# Design review: an antibody Fv against UPF0235 protein A2V83_08470

The starting design was an antibody Fv modelled against the bacterial UPF0235 protein A2V83_08470, with all of its CDRs touching a site made mostly of loops. Every structure and outcome here is a computed prediction, with no affinity measurement behind it.

Target sequence: MTDEGGFLRETREGVLLTVHVQPRASRDEIAGLHGDALKIRLKALPASGEANAALLRFLSKRLKTPLAAISMRSGASSRRKTVLVLGIKPEEVRARLQGSSSVNG

Starting design: VH: DVQLQESGPSLVKPSQTLSLTCSVTGDSSTIYLLSWIRKFPGNRLEYMGYVEDEGDTYYNPSLKSRISITRDTSKNQYYLDLNSVTTEDTATYYCANSDYDYWGQGTLVTVSA VL: DIVLTQSPATLSVTPGNSVSLSCRASQSVSSYLHWYQQKSHESPRLLIKYASTLASGIPSRFSGSGSGTDFTLSINSVETEDFGMYFCQQIFNLPHTFGGGTKLEIK

Modelled complex:
Amino acid sequence: MTDEGGFLRETREGVLLTVHVQPRASRDEIAGLHGDALKIRLKALPASGEANAALLRFLSKRLKTPLAAISMRSGASSRRKTVLVLGIKPEEVRARLQGSSSVNG
Amino acid sequence: DVQLQESGPSLVKPSQTLSLTCSVTGDSSTIYLLSWIRKFPGNRLEYMGYVEDEGDTYYNPSLKSRISITRDTSKNQYYLDLNSVTTEDTATYYCANSDYDYWGQGTLVTVSA
Amino acid sequence: DIVLTQSPATLSVTPGNSVSLSCRASQSVSSYLHWYQQKSHESPRLLIKYASTLASGIPSRFSGSGSGTDFTLSINSVETEDFGMYFCQQIFNLPHTFGGGTKLEIK
Repeated sequence: MTDEGGFLRETREGVLLTVHVQPRASRDEIAGLHGDALKIRLKALPASGEANAALLRFLSKRLKTPLAAISMRSGASSRRKTVLVLGIKPEEVRARLQGSSSVNG
Repeated sequence: DVQLQESGPSLVKPSQTLSLTCSVTGDSSTIYLLSWIRKFPGNRLEYMGYVEDEGDTYYNPSLKSRISITRDTSKNQYYLDLNSVTTEDTATYYCANSDYDYWGQGTLVTVSA
Repeated sequence: DIVLTQSPATLSVTPGNSVSLSCRASQSVSSYLHWYQQKSHESPRLLIKYASTLASGIPSRFSGSGSGTDFTLSINSVETEDFGMYFCQQIFNLPHTFGGGTKLEIK
């Protein structure tokens, strides 16, 4: 297991995030790791594009990256997803995910 | 591969409960959600609801007081109950997987006095 | 509920010609739209997923385009086996809803 978060992979244009979505949650939040994926809890119901849109909006706010720069790469109908974030470096992603320690998670 | 098949009575009387089973064979590990969809005479399709692999459900608000979707994990079977049926519930009923790439054959249920 | 309006209701075509079928949504569904073919006494057959991705085993003469509210299914060089009903479905918002269908028939 790596501490740098195996859920990140650098690309020419930015970063690919591997996430595991836990739907039907009481709030949207980062909840640690699920295997090699970043675990994200969402209020949204599963099996809808609205849930996927909610994920991208959550990441946009958390990473301070325009929504237009964030896109679903795979896993639209599964809990495990990959998301491309343009214009950002891995160290910046890690900093912004850790910088939200106010939720202590 | 996964195969889905609906079963149950083809004729139900008004005010009774319509009860159907969706049986799943093959690699059932590919079913995250099992959905029920019906097709009315005249080719109108209606999404009814789903049950997750962990038991949580969603029901179309148009049916919410009448519908129940459940599952039996030991049998790889999923169940639809629709209470207080009327002739307007006459339709072909389908089950489908979460990706909608596998559908059962459909079963016609007629509601008639 | 999101309403999907398909047009035309019926489309007559001579085999070998190409056609386009329209599906319009009452509000944006992004790319969360599927297309199905359904022949008499059969279950729906998924043709196009997520607006433009060809489903497994589907001939390349089928293609999909569009996003938001305006979607098109195209069939290049229609074959006799392509006649039947075509439905769109949005999977953006619950309940998932379907269009009223387009019947493709021989001219």

Binder residues carry a VH or VL prefix, and numbering runs sequentially along each chain instead of following an antibody scheme.

The target's L45, P46 and A47 sat between the two chains. VH Y58 and VL L94 lay against L45, VH Y32, Y50 and E52 surrounded P46, and VH L33 touched A47, whose backbone was hydrogen-bonded to VL H96. Acidic residues in CDR-H2 formed salt bridges with target R24 and R79. VL Y32 and CDR-L3 met the helical target residues G49, E50 and N52, while VL Y50 and VH D99 reached target A76 and S77, respectively.

Each mutant was made from, and compared with, the baseline, meaning the best design up to that point.

## 1. VH Y32->N / VL F92->V

The combination VH Y32->N / VL F92->V was predicted to be severely damaging. In the baseline, VH Y32 rested against target P46 and R79, while VL F92 covered target G49 and E50 and bonded to them backbone to backbone. The mutant could not be placed reliably on the target, so its contacts were unknown. Shrinking both aromatic side chains plausibly removed useful packing, but the effect could not be assigned to either one. The starting design remained the baseline.

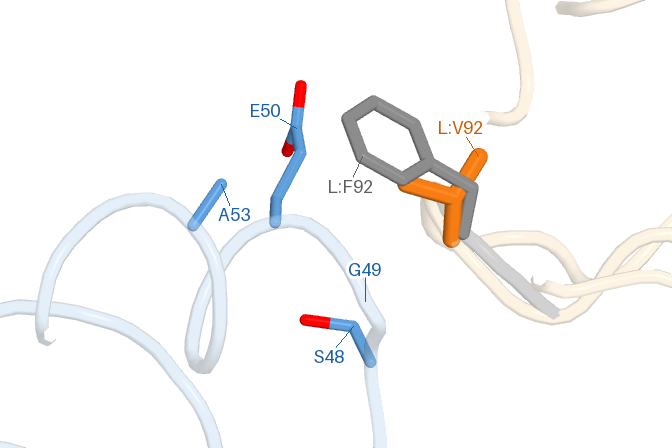
VL F92->V is overlaid on the baseline pose, with the old side chain in gray, the new one in orange, and target S48, G49, E50 and A53 in blue. Only one of the repeated predictions is pictured each time, with dashes for its possible hydrogen bonds; a bond that most other predictions lack is treated as absent in the text.

## 2. VL L94->Y

VL L94->Y produced a large predicted gain. Leucine had touched only target L45. Tyrosine kept that contact, extended its packing to S48 and hydrogen-bonded to the target backbone at P46 and A47. Its ring offers a broad nonpolar face and its hydroxyl can pair with exposed peptide groups, a combination that probably suited this loop.

Elsewhere, VL Y50 gained a hydrogen bond to target S77, while those from VL N93 to target E50 and from VL H96 to the target A47 backbone disappeared. The mutant became the baseline.

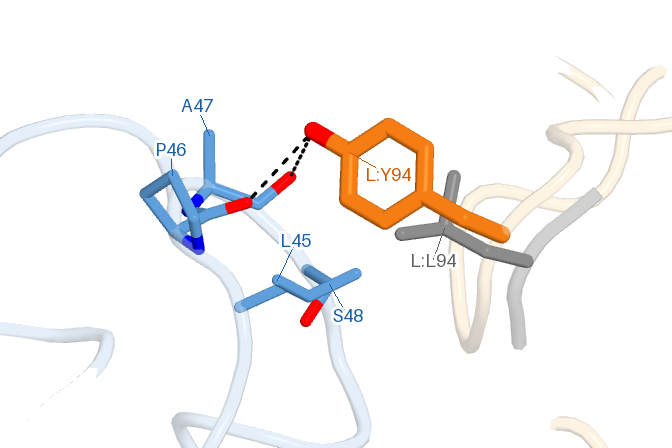
VL L94->Y is shown beside target L45, P46, A47 and S48.

## 3. VH Y32->P / VH L33->R

With VH Y32->P / VH L33->R, the predicted effect was strongly negative. VH Y32 had been lying against target S78 and R79, and VH L33 against target P46 and A47. No trustworthy binding arrangement emerged for the mutant. Proline may have distorted CDR-H1 as well as removing the aromatic ring, and arginine would have brought a charge to a nonpolar patch. Either could explain the result, and neither was kept.

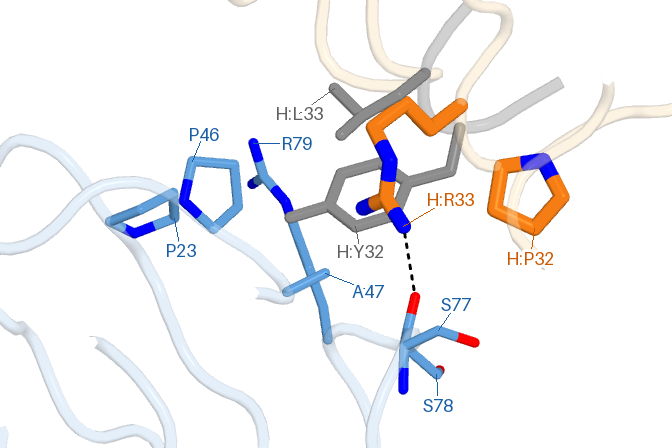
VH Y32->P / VH L33->R appears with target P23, P46, A47, S77, S78 and R79.

## 4. VL Y94->P

The VL Y94->P mutant scored far below the baseline. Its position on the target was too uncertain for contacts to be read. Proline lacks both the reach that let tyrosine cover target L45 and S48 and a hydroxyl to offer the backbone of P46 and A47. It also restricts its own backbone, which might have reshaped CDR-L3. Tyrosine stayed.

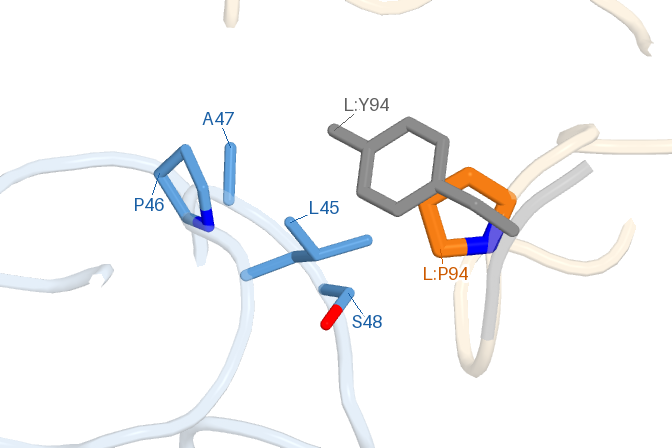
Target L45, P46, A47 and S48 are drawn around VL Y94->P.

## 5. VH D53->K

VH D53->K was predicted to be tolerated, scoring about level with the baseline. Aspartate had formed a salt bridge with target R79, whereas lysine found no lasting partner. The contact of VH L33 with target A47 and the hydrogen bond from VL Y50 to target S77 also went. That even a charge reversal made so little difference suggested that this salt bridge was dispensable, perhaps because VH E52 also paired with R79. The baseline was unchanged.

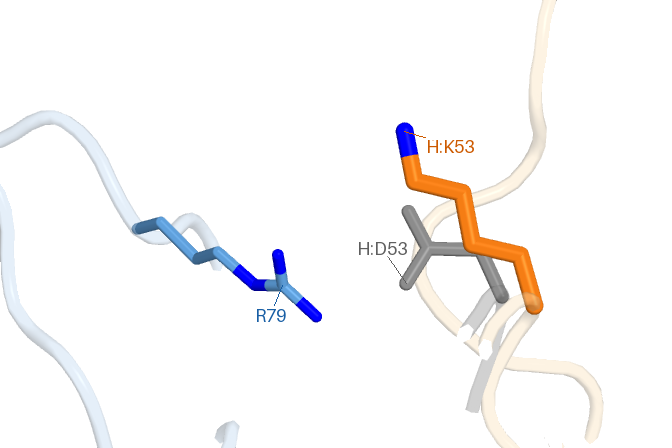
VH D53->K is shown with target R79.

## 6. VH Y58->I

VH Y58->I was predicted to diminish binding sharply. The tyrosine had leaned on target L45, and the mutant yielded no dependable model of the complex. Isoleucine is hydrophobic too, but it is shorter and branches close to the backbone. The contact therefore seemed to depend on the reach or flat shape of the ring, and the substitution was dropped.

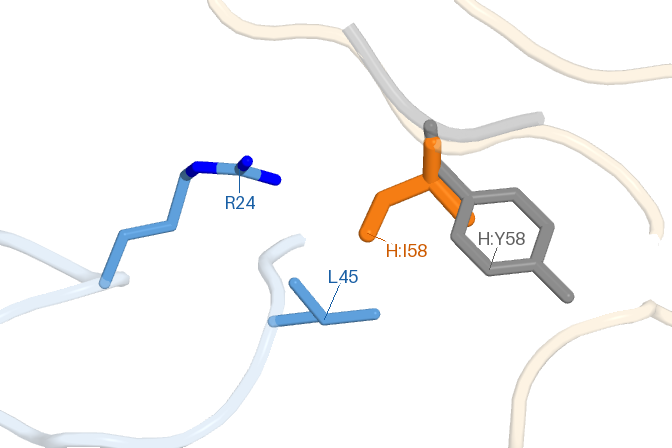
VH Y58->I is superimposed on the baseline pose near target R24 and L45.

## 7. VH E52->D / VH D56->Y

The predicted effect of VH E52->D / VH D56->Y was roughly neutral. The shorter VH D52 preserved the salt bridge to target R79 but gave up glutamate's packing against P46. VH Y56 lay along target R24, as the aspartate had. This part of CDR-H2 appeared to accept different side chains while both arginines stayed engaged, although opposing effects could have cancelled. The pair was not carried forward.

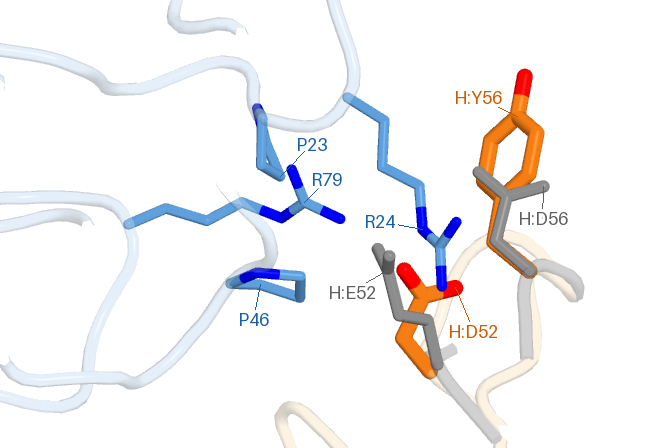
VH E52->D / VH D56->Y is drawn with target P23, R24, P46 and R79.

## 8. VH S98->R

VH S98->R gave a predicted loss. Serine had only grazed target S77, whereas arginine pressed against A47, S77 and S78 and hydrogen-bonded to the S77 backbone. At the same time, VH Y32 lost target S78, VH L33 lost target A47, and the salt bridge between VH D53 and target R79 broke. The long side chain seemed to win its own contacts by unsettling its neighbours. Serine was retained.

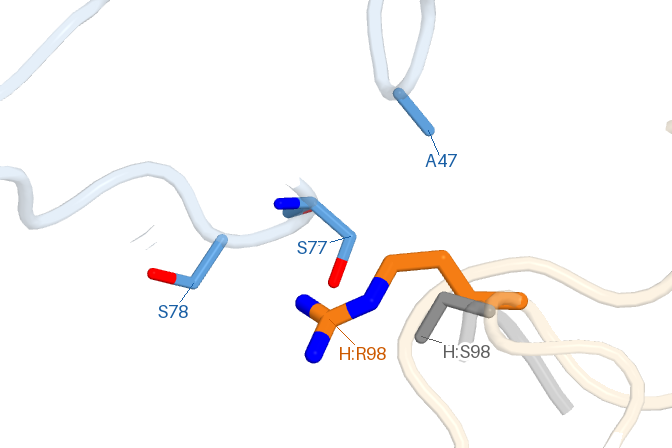
VH S98->R appears next to target A47, S77 and S78.

## 9. VL Y50->L / VL Y94->S

Together, VL Y50->L / VL Y94->S were predicted to be highly damaging. VL Y50 had touched target A76 and hydrogen-bonded to S77, while VL Y94 had engaged the target loop from L45 to S48. The mutant had no well-defined placement. Serine keeps a hydroxyl but is probably too short to put it where tyrosine did, and leucine has no polar group for S77. Their separate costs were unresolved, and both tyrosines stayed.

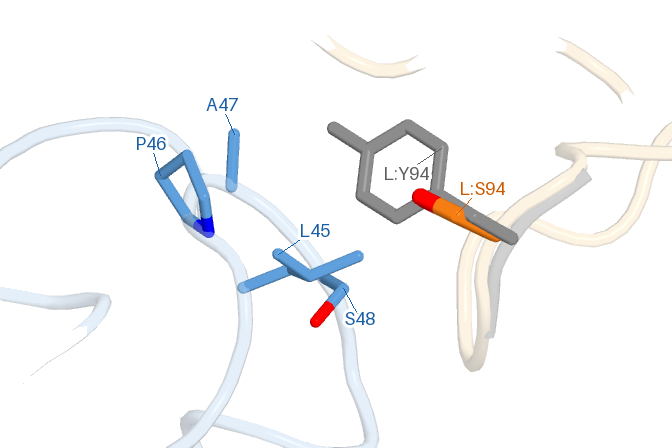
VL Y94->S is laid over the baseline pose beside target L45, P46, A47 and S48.

## 10. VH L33->I / VL N93->S

VH L33->I / VL N93->S was predicted to boost binding. VH L33 had contacted target P46 and A47, and isoleucine kept only P46. VL N93 had simply rested against target E50, and serine added a hydrogen bond to that contact. The bond from VL Y50 to target S77 was lost.

A short hydroxyl side chain may have met the glutamate at a better angle, or the branched isoleucine may have fitted the proline more snugly. Neither substitution was tested alone, so the credit belonged to the pair. Both joined VL Y94 in the new baseline.

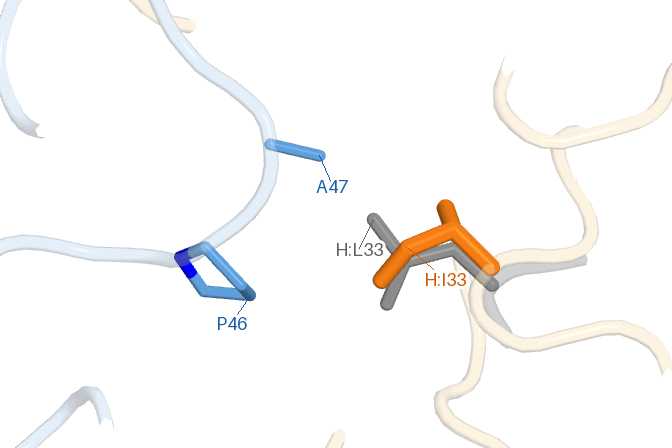
VH L33->I is shown alongside target P46 and A47.

## 11. VH S98->D

For VH S98->D, the predicted loss was large. Serine's only contact had been a marginal one with target S77, and the mutant could not be positioned with confidence, so contacts alone did not explain the result. Since arginine had also scored below serine, this spot may have had little room for a larger group or been a poor place for either charge. The baseline stood.

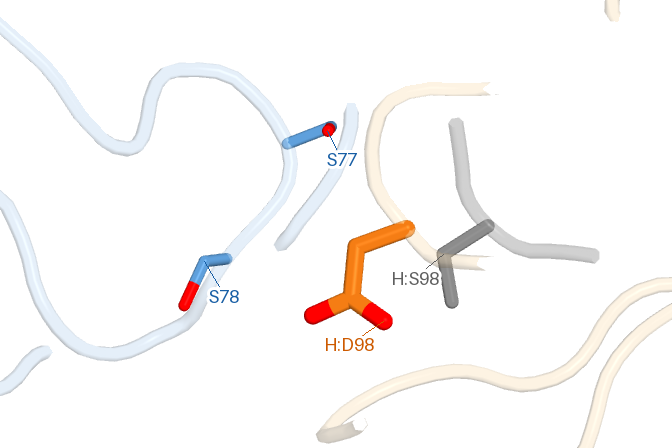
Target S77 and S78 are drawn next to VH S98->D.

## 12. VH D56->E / VL I91->L

The mutant carrying VH D56->E / VL I91->L scored about the same as the baseline. VH E56 lay against target R24 just as aspartate had, and VL L91 kept the main-chain hydrogen bond with target G49. Both substitutions were conservative, and a bond between backbones can survive a side-chain swap if the loop holds its shape. Neither was adopted.

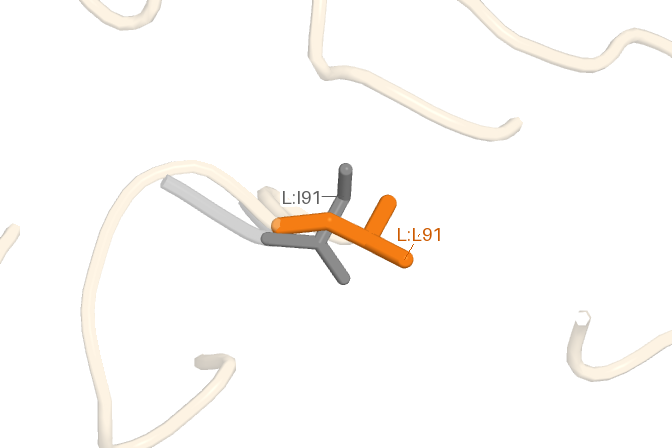
VL I91->L is shown with no target residue near enough to be drawn.

## 13. VH Y32->R / VH Y50->R

VH Y32->R / VH Y50->R was predicted to diminish binding greatly. In this baseline VH Y32 touched target P46, S78 and R79, while VH Y50 packed against P46 and hydrogen-bonded to R24. No reliable complex was obtained for the mutant. The pair took aromatic faces away from the proline and would have put positive charges near the target's arginines, so lost packing and repulsion were both plausible causes. The tyrosines were kept.

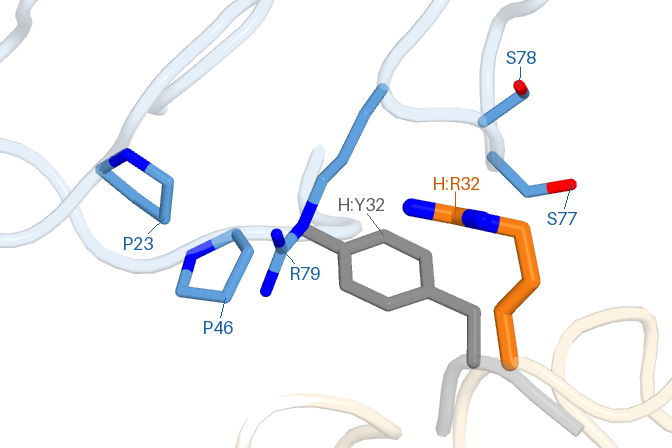
VH Y32->R appears among target P23, P46, S77, S78 and R79.

## 14. VL F92->H / VL Y94->W

VL F92->H / VL Y94->W had a strongly negative predicted effect. Between them, the original residues had followed the target from L45 to E50, combining packing with hydrogen bonds to its backbone. The mutant's binding mode was uncertain, although both positions remained aromatic. Tryptophan is bulkier than tyrosine and lacks its hydroxyl, while histidine is smaller and more polar than phenylalanine. Aromatic character alone was apparently insufficient in at least one place, and the pair was discarded.

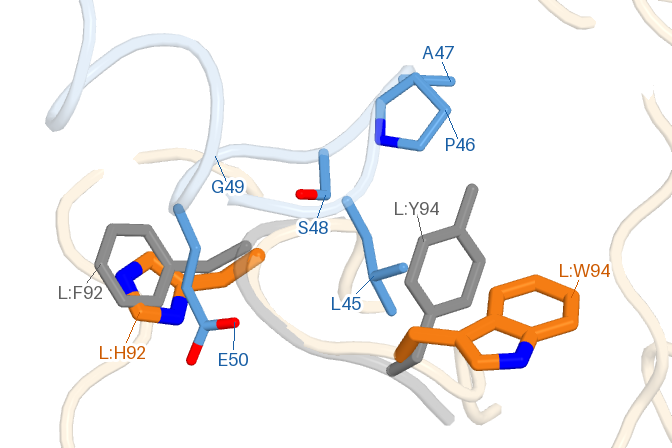
VL F92->H / VL Y94->W is shown along the target stretch from L45 to E50.

## 15. VH T57->H

VH T57->H left predicted binding essentially unchanged. Threonine and histidine each hydrogen-bonded to target R24 through their own backbone, which probably explained why the side chain mattered so little. The baseline kept threonine.

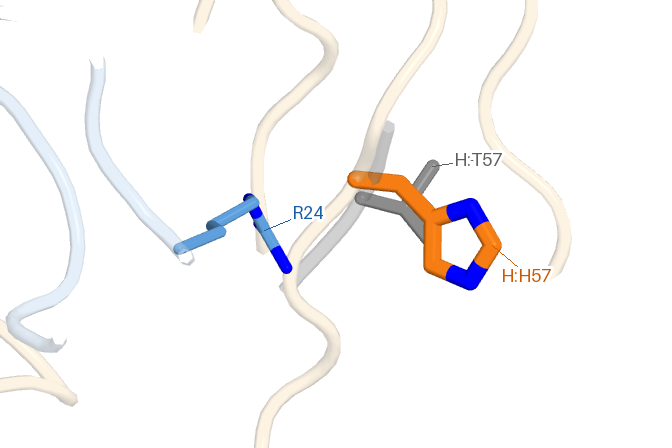
VH T57->H is drawn beside target R24.

## 16. VH I33->T / VH Y50->I

With VH I33->T / VH Y50->I, the design scored far below the baseline. Both original residues had touched target P46, and VH Y50 had also hydrogen-bonded to target R24. The mutant settled into no convincing position. Threonine would have made the surface facing the proline smaller and more polar, while isoleucine offered neither ring nor hydroxyl. Weaker packing around P46 was a reasonable inference, though neither substitution could be singled out. The pair was not retained.

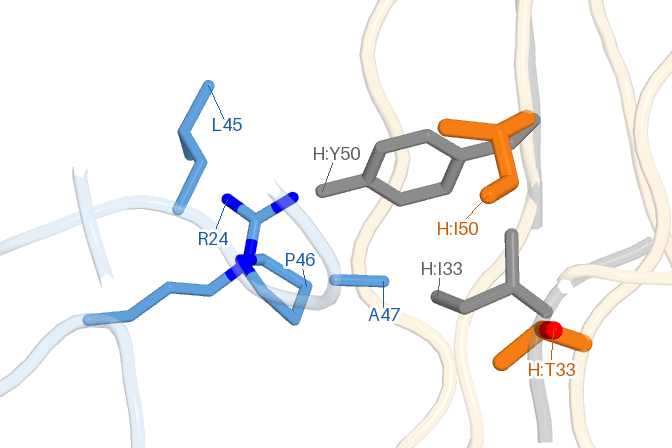
VH I33->T / VH Y50->I is overlaid on the baseline pose with target R24, L45, P46 and A47.

## The final design

The best design was mutant 10, which differed from the start by VH L33->I / VL N93->S / VL L94->Y. It scored far above the starting design, and its interface was predicted with moderate confidence.

Final design: VH: DVQLQESGPSLVKPSQTLSLTCSVTGDSSTIYILSWIRKFPGNRLEYMGYVEDEGDTYYNPSLKSRISITRDTSKNQYYLDLNSVTTEDTATYYCANSDYDYWGQGTLVTVSA VL: DIVLTQSPATLSVTPGNSVSLSCRASQSVSSYLHWYQQKSHESPRLLIKYASTLASGIPSRFSGSGSGTDFTLSINSVETEDFGMYFCQQIFSYPHTFGGGTKLEIK

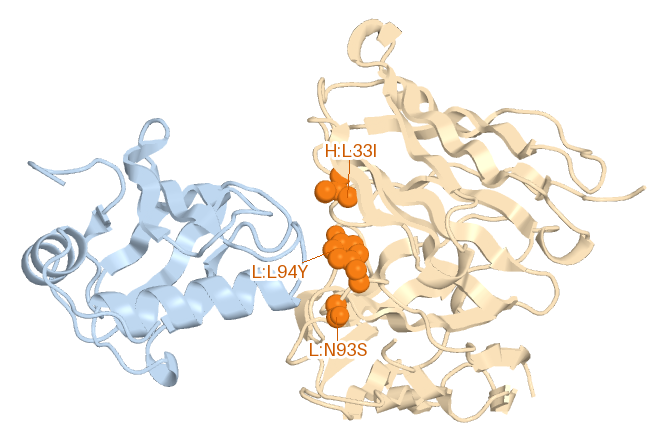
The whole final complex is shown with the target in pale blue, the binder in pale orange, and the side chains that differ from the start as orange spheres.

## What this target wants from a binder

The predictions favored close aromatic packing around the target loop from L45 to S48. The clearest evidence was for tyrosine at VL 94, which combined packing with hydrogen bonds to the target backbone, and tyrosine at VH 58 against L45. Paired substitutions gave less direct support for keeping VH Y32 and VH Y50 around target P46 and VL F92 over target G49 and E50. Nonpolar VH I33 against P46 and small, polar VL S93 against E50 were favored together.

Target R24 and R79 were met by an acidic CDR-H2, with VH E52 paired to R24 and VH D53 and E54 to R79 in the final model. Even so, the substitutions tried at VH 52, 53 and 56 were tolerated, as were those at VH 57 and VL 91, which bonded through their backbones. These positions appeared to offer the most freedom, though none brought a predicted gain.

The predictions favored a small, neutral serine at VH 98 over either charged replacement. They disfavored proline at VL 94 and combinations that traded the aromatic residues around the target's central loop for small, differently shaped or positively charged side chains.